Engineer: The target is YjhB, an ADP-ribose pyrophosphatase of the NUDIX family, and the binder is a nanobody.

Target sequence: MSVDPRVDPAVSCVFVCHDDAGRVLLARRGAGARDEPGTWDTGAGALEHGESFADAVRREVREEYTAAALDVQTIGVRNILRSGSHWVAVVNAVRVDPAAVAIGEPHKFDELGWFALDALPSPLHSQLPATIELFRAAAR

Starting nanobody: QVQLQESGGGLVQAGGSLRLSCAASGSTISGKPTTWYRQAPGKQREWVATMFTDRPPKYASSVEGRFTLSRDNAKNTVYLQMNSLKPEDTAVYYCNLAVGLRQYWGQGTQVTVSS

Co-folded model of the target and the binder:
């Protein structure tokens, strides 16, 4: 049974997938997205009972992007209080092989793209700038 | 260029069956996720079912147990078998194929279920 973030804090594992060439993988949220359709964001998935953060990230990256997580590093935690909901976002940097990446969950997002950090697409999901700040800090 | 063409729609009485087809050209369907959506007049497009490459297909709760996905790789075609049809299933049905980083859509086929 999933935790309802409108009732209790729920945990989300966010994954910033990146390559060896200084780019990050973003997804354009589809019409069926929970919020902000048409905006670009990282992937994320709810932490399941009994799962480590790394295992949740490995599972979700495989499901969403068809790729293996080659390296997983937790880079921060965000306590997100929105009107009516409470998410704890565990943010991870994840190295993937760009050649292995494809859309694995077409019902969630319309498109994937690789972007340099100084050339991000528009429009961005409202939470993405904070996630990217964590990624930039970790990359130093 | 990837193109999808749906067929098999039509008018059917409640309780009846239809099989929708989605024929692809410009890409193989093998090894790629395919999805059916539907849109009733005045409503937003809704997800119906997805055929994954590495796990069982998934269905919207409103159609689970009545609709079944299948494919024929030799004909490069995905099928949606729709049984026990209800008037609420009336919609334009769209096929979608995910190829690499992008998704491609068909033009849709009309399904009308009379009471």
């Amino acid at each position: 049974m999933s935790v309802d973030p409108r009732v209790d804090p729920a945990v989300s594992c966010v994954f910033v997938c990146h390559d060896d060439a200084g780019r990050v993988l973003l997804a354009r949220r589809g019409a069926g997205a929970r919020d902000e359709p048409g905006t670009w964001d990282t992937g994320a998935g709810a932490l399941e009972h009994g799962e480590s953060f790394a295992d949740a990230v490995r599972r979700e990256v495989r499901e969403e992007y068809t790729a293996a997580a080659l390296d997983v590093q937790t880079i921060g935690v965000r306590n997100i209080l929105r009107s009516g909901s409470h998410w704890v976002a565990v943010v991870n940097a994840v190295r993937v092989d760009p050649a292995a990446v494809a859309i694995g969950e077409p019902h969630k997002f319309d498109e994937l793209g690789w972007f340099a950090l100084d050339a991000l697409p528009s429009p961005l999901h409202s939470q993405l700038p904070a996630t990217i700040e964590l990624f930039r800090a970790a990359a130093r | 260029q990837v193109q999808l063409q749906e067929s098999g729609g039509g008018l059917v009485q409640a309780g009846g069956s239809l099989r929708l087809s989605c024929a692809a050209s410009g890409s193989t369907i093998s090894g790629k996720p395919t999805t059916w959506y539907r849109q009733a007049p005045g409503k937003q497009r809704e997800w119906v079912a997805t055929m994954f490459t590495d796990r069982p297909p998934k269905y919207a709760s409103s159609v689970e147990g009545r609709f079944t996905l299948s494919r024929d790789n030799a004909k490069n075609t995905v099928y949606l078998q729709m049984n026990s049809l209800k008037p609420e299933d009336t919609a334009v049905y769209y096929c979608n194929l995910a190829v690499g980083l992008r998704q491609y859509w068909g033009q849709g086929t009309q399904v009308t279920v009379s009471s």

Where is the site?

Analyst: Mainly along the target's V101 to H107 loop and the following strand, which includes D110 and L112, with helix residue E63 nearby. Numbering is sequential along each chain, not an antibody scheme. All structures and binding effects here are computed, not measured.

Engineer: I'm worried T50N with R55A might wreck binding. Should I be?

Analyst: Yes, binding is predicted to worsen sharply. In the binder's CDR2, T50 rests against target P106, while R55 hydrogen-bonds to the target's E63 backbone and forms a salt bridge with E105. Alanine can do neither, a plausible cause, though the mutant has no reliable pose to inspect.

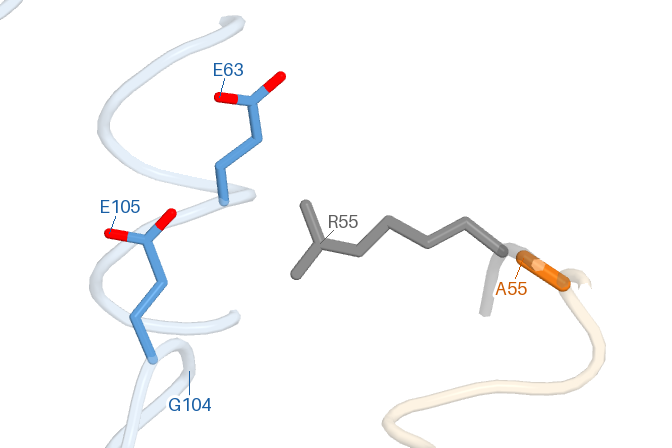
R55A near target E63, G104 and E105, with the old side chain gray, the new one orange and target residues blue. Throughout, dashed lines are the polar contacts of just the one model drawn; only those that persist from model to model count as bonds in the text.

Engineer: Is the F52H, R102L mutant a weaker or stronger partner?

Analyst: Much weaker, it appears from the prediction. Binder F52 lies against target H107, whereas the more polar histidine only grazes G104 and E105. In CDR3, position 102 trades a faint touch on target I103 for contact with E111, a poor chemical match for leucine. Either substitution could be responsible.

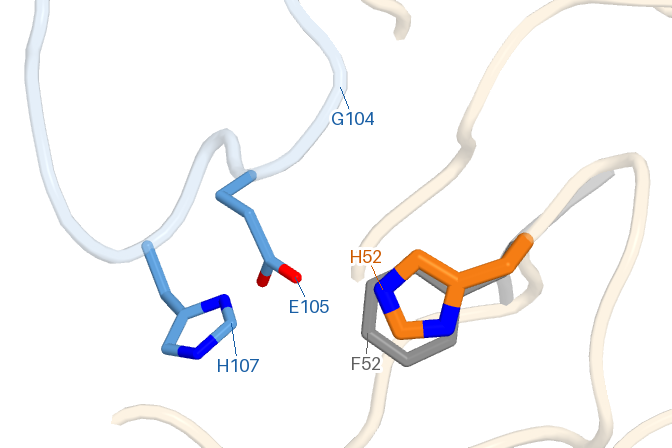
F52H near target G104, E105 and H107.

Engineer: Should R55S with G100P bind worse than the current lead?

Analyst: Yes, far worse by prediction, with no dependable pose. Serine lacks R55's reach and charge. Binder G100 makes a backbone hydrogen bond with target I103, which proline, rigid and without an amide hydrogen, might disrupt.

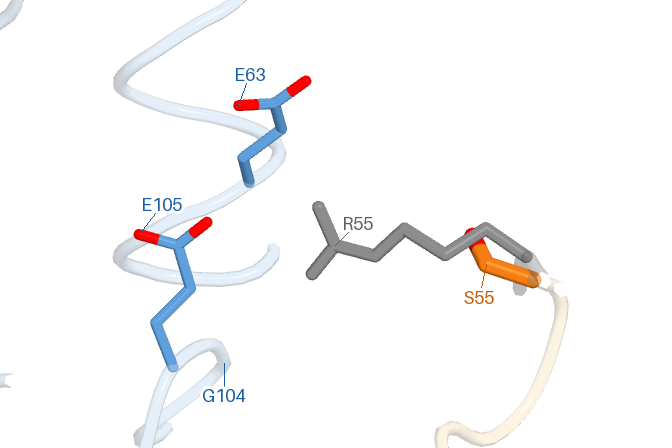
R55S laid onto the earlier pose, near target E63, G104 and E105.

Engineer: I only have budget for improvements. Does F52L with Q103D qualify?

Analyst: It doesn't; predicted binding falls steeply, and the pose is uncertain. Besides replacing the ring that meets target H107, the mutant loses binder Q103, which hydrogen-bonds to the backbone of target P106 and F109. Aspartate there may be repelled by the target's neighboring D110.

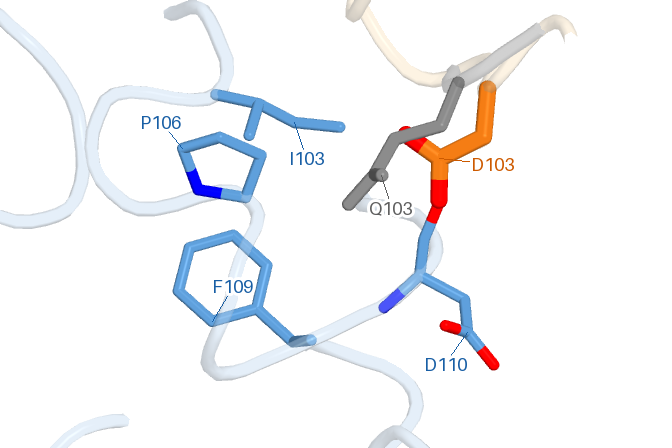
Q103D laid onto the earlier pose, near target I103, P106, F109 and D110.

Engineer: Would one anticipate T35R with L101F binding less well?

Analyst: Yes, much weaker binding is predicted. Binder T35, in CDR1, just brushes target P106. Binder L101 nestles against target V101 and L112 and pairs with the L112 backbone. Both replacements are bulkier and may crowd the interface, but no trustworthy pose emerges.

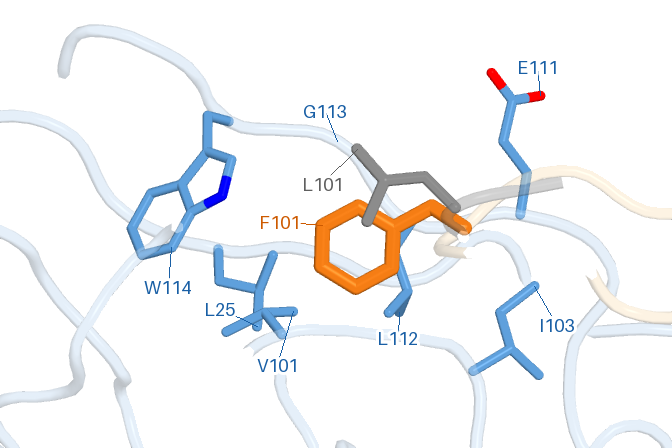
L101F laid onto the earlier pose, with target residues including V101, I103, L112 and W114.

Engineer: Which way do A98Y, G100S and L101A together shift affinity?

Analyst: Downward; predicted affinity drops a long way, and the binder docks differently. Its residue 98 moves from target I103 to A102 and L112, residue 100 loses its bond to I103, and residue 101 leaves V101 and L112 for P98 and W114. The new contacts apparently cannot replace the original backbone pairing.

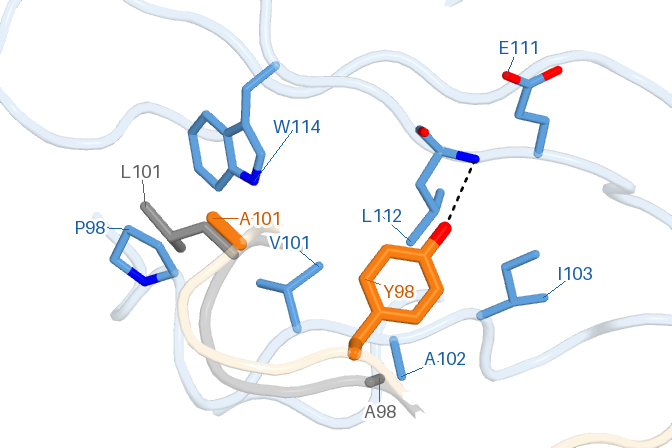
L101A and A98Y, with the old binder laid onto the new pose, near target P98, A102, L112 and W114.

Engineer: Should I worry about P33K with R55G?

Analyst: Yes, binding is predicted to suffer badly, and no pose is convincing. Binder P33 fits against target G104 and P106, a compact contact that a long, charged lysine may not reproduce. Glycine also removes R55's salt bridge.

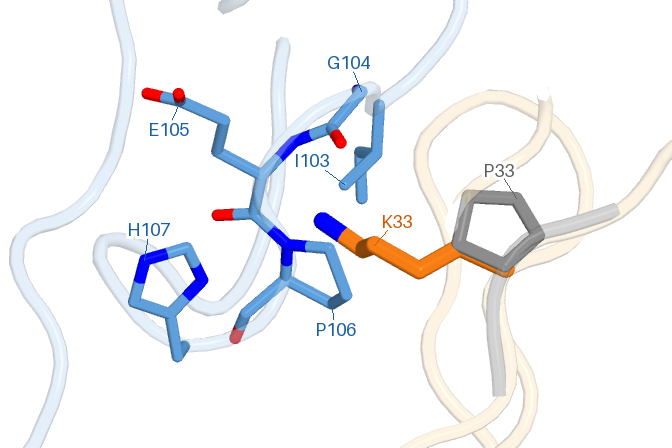
P33K laid onto the earlier pose, near target G104, E105 and P106.

Engineer: Is the S30R, Q103S mutant a weaker or stronger partner?

Analyst: Stronger, the prediction suggests, so it becomes the current lead. Binder position 30 has no lasting target contact before or after. S103 gives up glutamine's bonds to target P106 and F109 but hydrogen-bonds to the D110 backbone, including through its own backbone. The shorter side chain may let the chains approach more closely, though its effect isn't isolated.

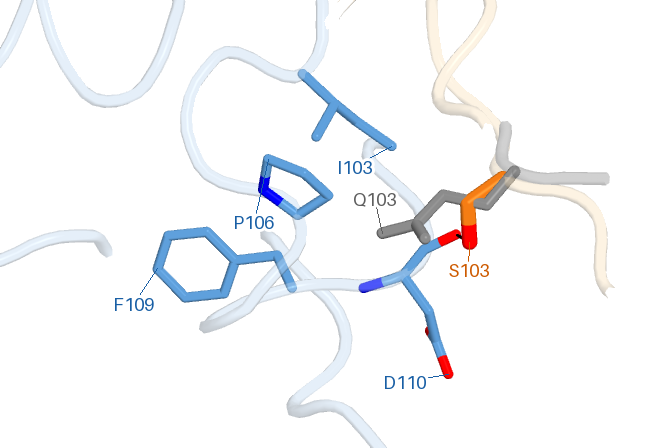
Q103S near target I103, P106, F109 and D110.

Engineer: Should adding R55H, A98Y and L101I make it bind worse than the current lead?

Analyst: Yes, far worse is predicted, without a credible pose. Binder R55 now forms salt bridges with both target E63 and E105, which a shorter, mostly neutral histidine is unlikely to maintain. Tyrosine may crowd target I103, and isoleucine may reshape the contact with V101 and L112.

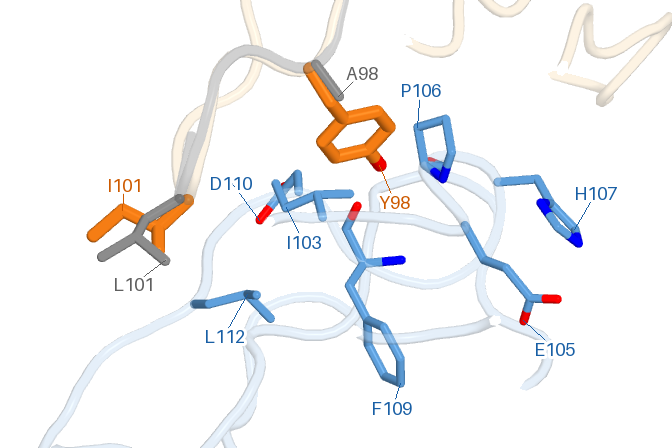
L101I and A98Y laid onto the earlier pose, with target residues including I103, P106 and L112.

Engineer: Does G31N with F52L and N96G qualify as an improvement?

Analyst: It qualifies; predicted binding goes up, and all three carry forward. Binder L52 keeps contact with target E105 but releases H107, while binder T50 gains H107 and T35 settles against P106. Position 31 stays off the target, and N96G removes a slight touch on P106. Smaller residues may let the target loop seat better. F52L's presence here also suggests Q103D was the earlier problem, though the backgrounds differ.

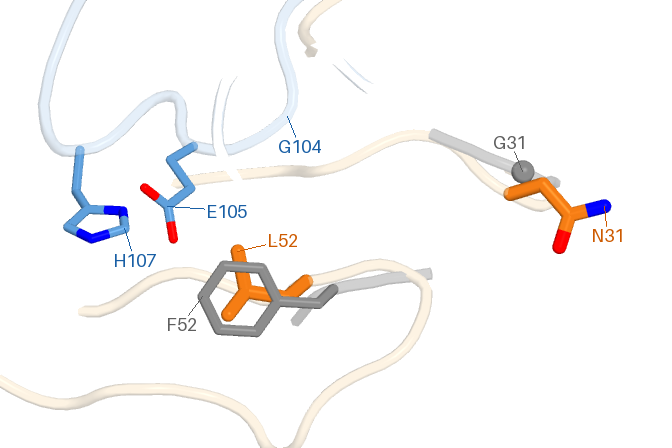
F52L and G31N, with target G104, E105 and H107.

Engineer: Would one anticipate R55N with A98W binding less well?

Analyst: Yes, far weaker binding is predicted. Binder N55 loses hold of target E63 and E105. W98 keeps alanine's contacts with target I103 and P106 and adds F109, D110 and E111, but the pose shifts: binder P33, T35 and T50 lose G104, P106 and H107 respectively. A bigger side chain can touch more while the overall fit deteriorates.

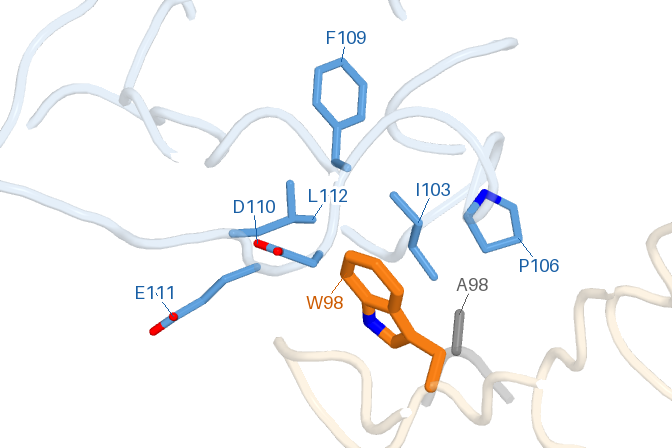
A98W near target I103, P106, F109, D110, E111 and L112.

Engineer: Predict the direction for K58T, A98L and L101M.

Analyst: Downward; affinity is expected to drop greatly, and the binder's placement is unresolved. Its K58, in CDR2, only skims target H107, so I suspect the CDR3 substitutions. Leucine may overfill the space by target I103 and P106, and flexible methionine may fit V101 and L112 less snugly.

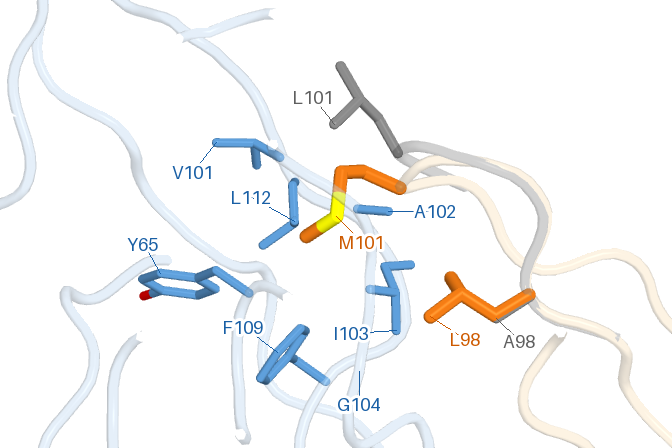
L101M and A98L laid onto the earlier pose, with target residues including V101, I103 and L112.

Engineer: Might T53V with K58E wreck binding?

Analyst: No, the pair is predicted to enhance it, and becomes the current lead. Binder position 53 stays clear of the target. E58 turns lysine's glancing contact into a hydrogen bond with target H107, and binder T50 gains one too. Those bonds may outweigh the like charge of target E105 nearby.

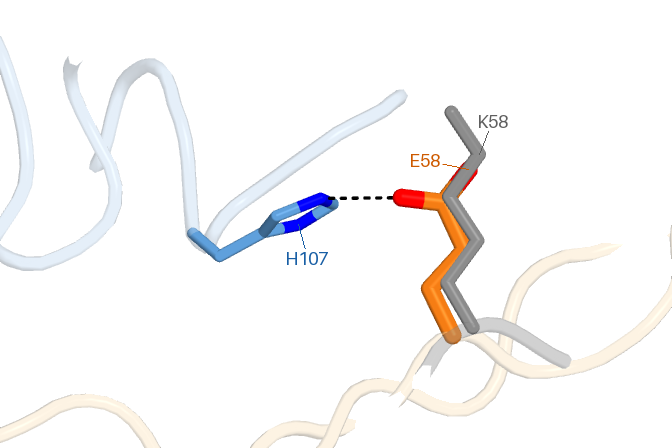
K58E beside target H107.

Engineer: Is the L52G, L101I mutant weaker or stronger?

Analyst: Much weaker, it appears from the modelling. Binder I101 retains leucine's contacts, but G52 no longer reaches target E105. Binder T35 loses P106, and T50 and R55 lose their hydrogen bonds to H107 and E63, despite a new salt bridge from binder R102 to target E111. Glycine may loosen CDR2, though isoleucine isn't cleared.

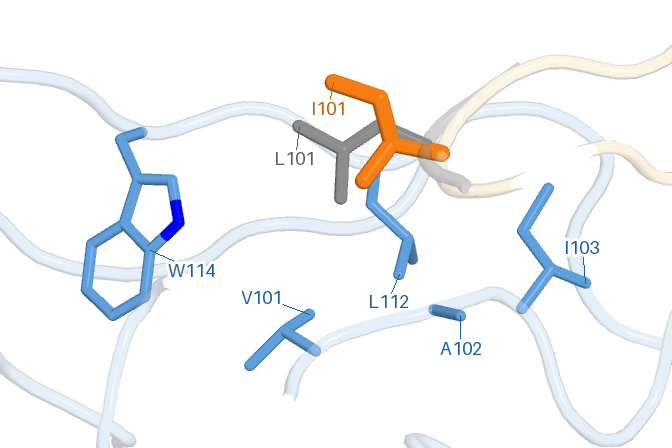
L101I near target V101, A102, I103, L112 and W114.

Engineer: Should P33S with L101S bind worse than the current lead?

Analyst: Yes, predicted binding is far worse. Binder S33 still meets target P106 and hydrogen-bonds to the G104 backbone. Binder S101 keeps its backbone bond with target L112 but loses V101, and binder T35 loses P106. Polar serines probably cover these nonpolar surfaces poorly.

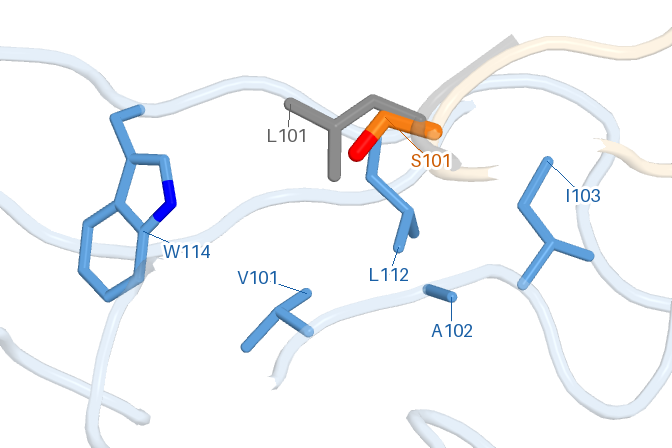
L101S near target V101, A102, I103, L112 and W114.

Engineer: Which design is best overall?

Analyst: The one carrying S30R, G31N, F52L, T53V, K58E, N96G and Q103S. It is predicted to bind far better than the start, with a confidently modelled interface.

Final nanobody: QVQLQESGGGLVQAGGSLRLSCAASGSTIRNKPTTWYRQAPGKQREWVATMLVDRPPEYASSVEGRFTLSRDNAKNTVYLQMNSLKPEDTAVYYCGLAVGLRSYWGQGTQVTVSS

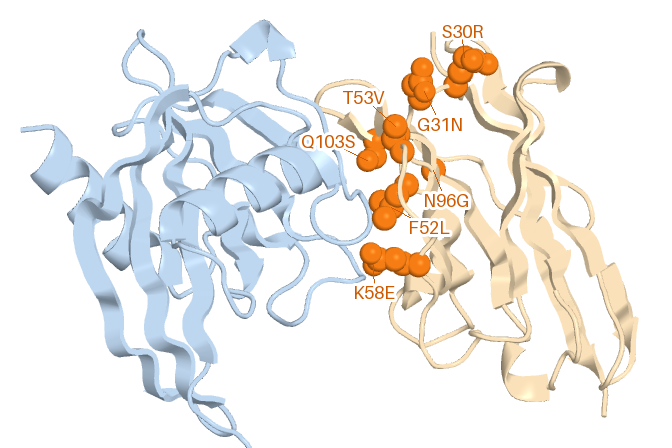
The final complex, with the target pale blue, the binder pale orange and side chains that differ from the start as orange spheres.

Engineer: So what does this target want?

Analyst: The predictions favor CDR3 backbone pairing, from binder G100, L101 and S103 to target I103, L112 and D110, with a small residue at 98 and leucine at 101 covering target V101 and L112. They favor binder R55 against the acidic E63 and E105, a hydrophobic side chain at 52, and hydrogen-bond partners for target H107 at 50 and 58. Binder P33, T35 and framework Y37 surround target P106, while framework W47 meets H107.

They disfavor replacing R55 or L101, enlarging A98, and putting glycine at 52 or aspartate at 103. Every mutant combines substitutions, so each preference remains an inference.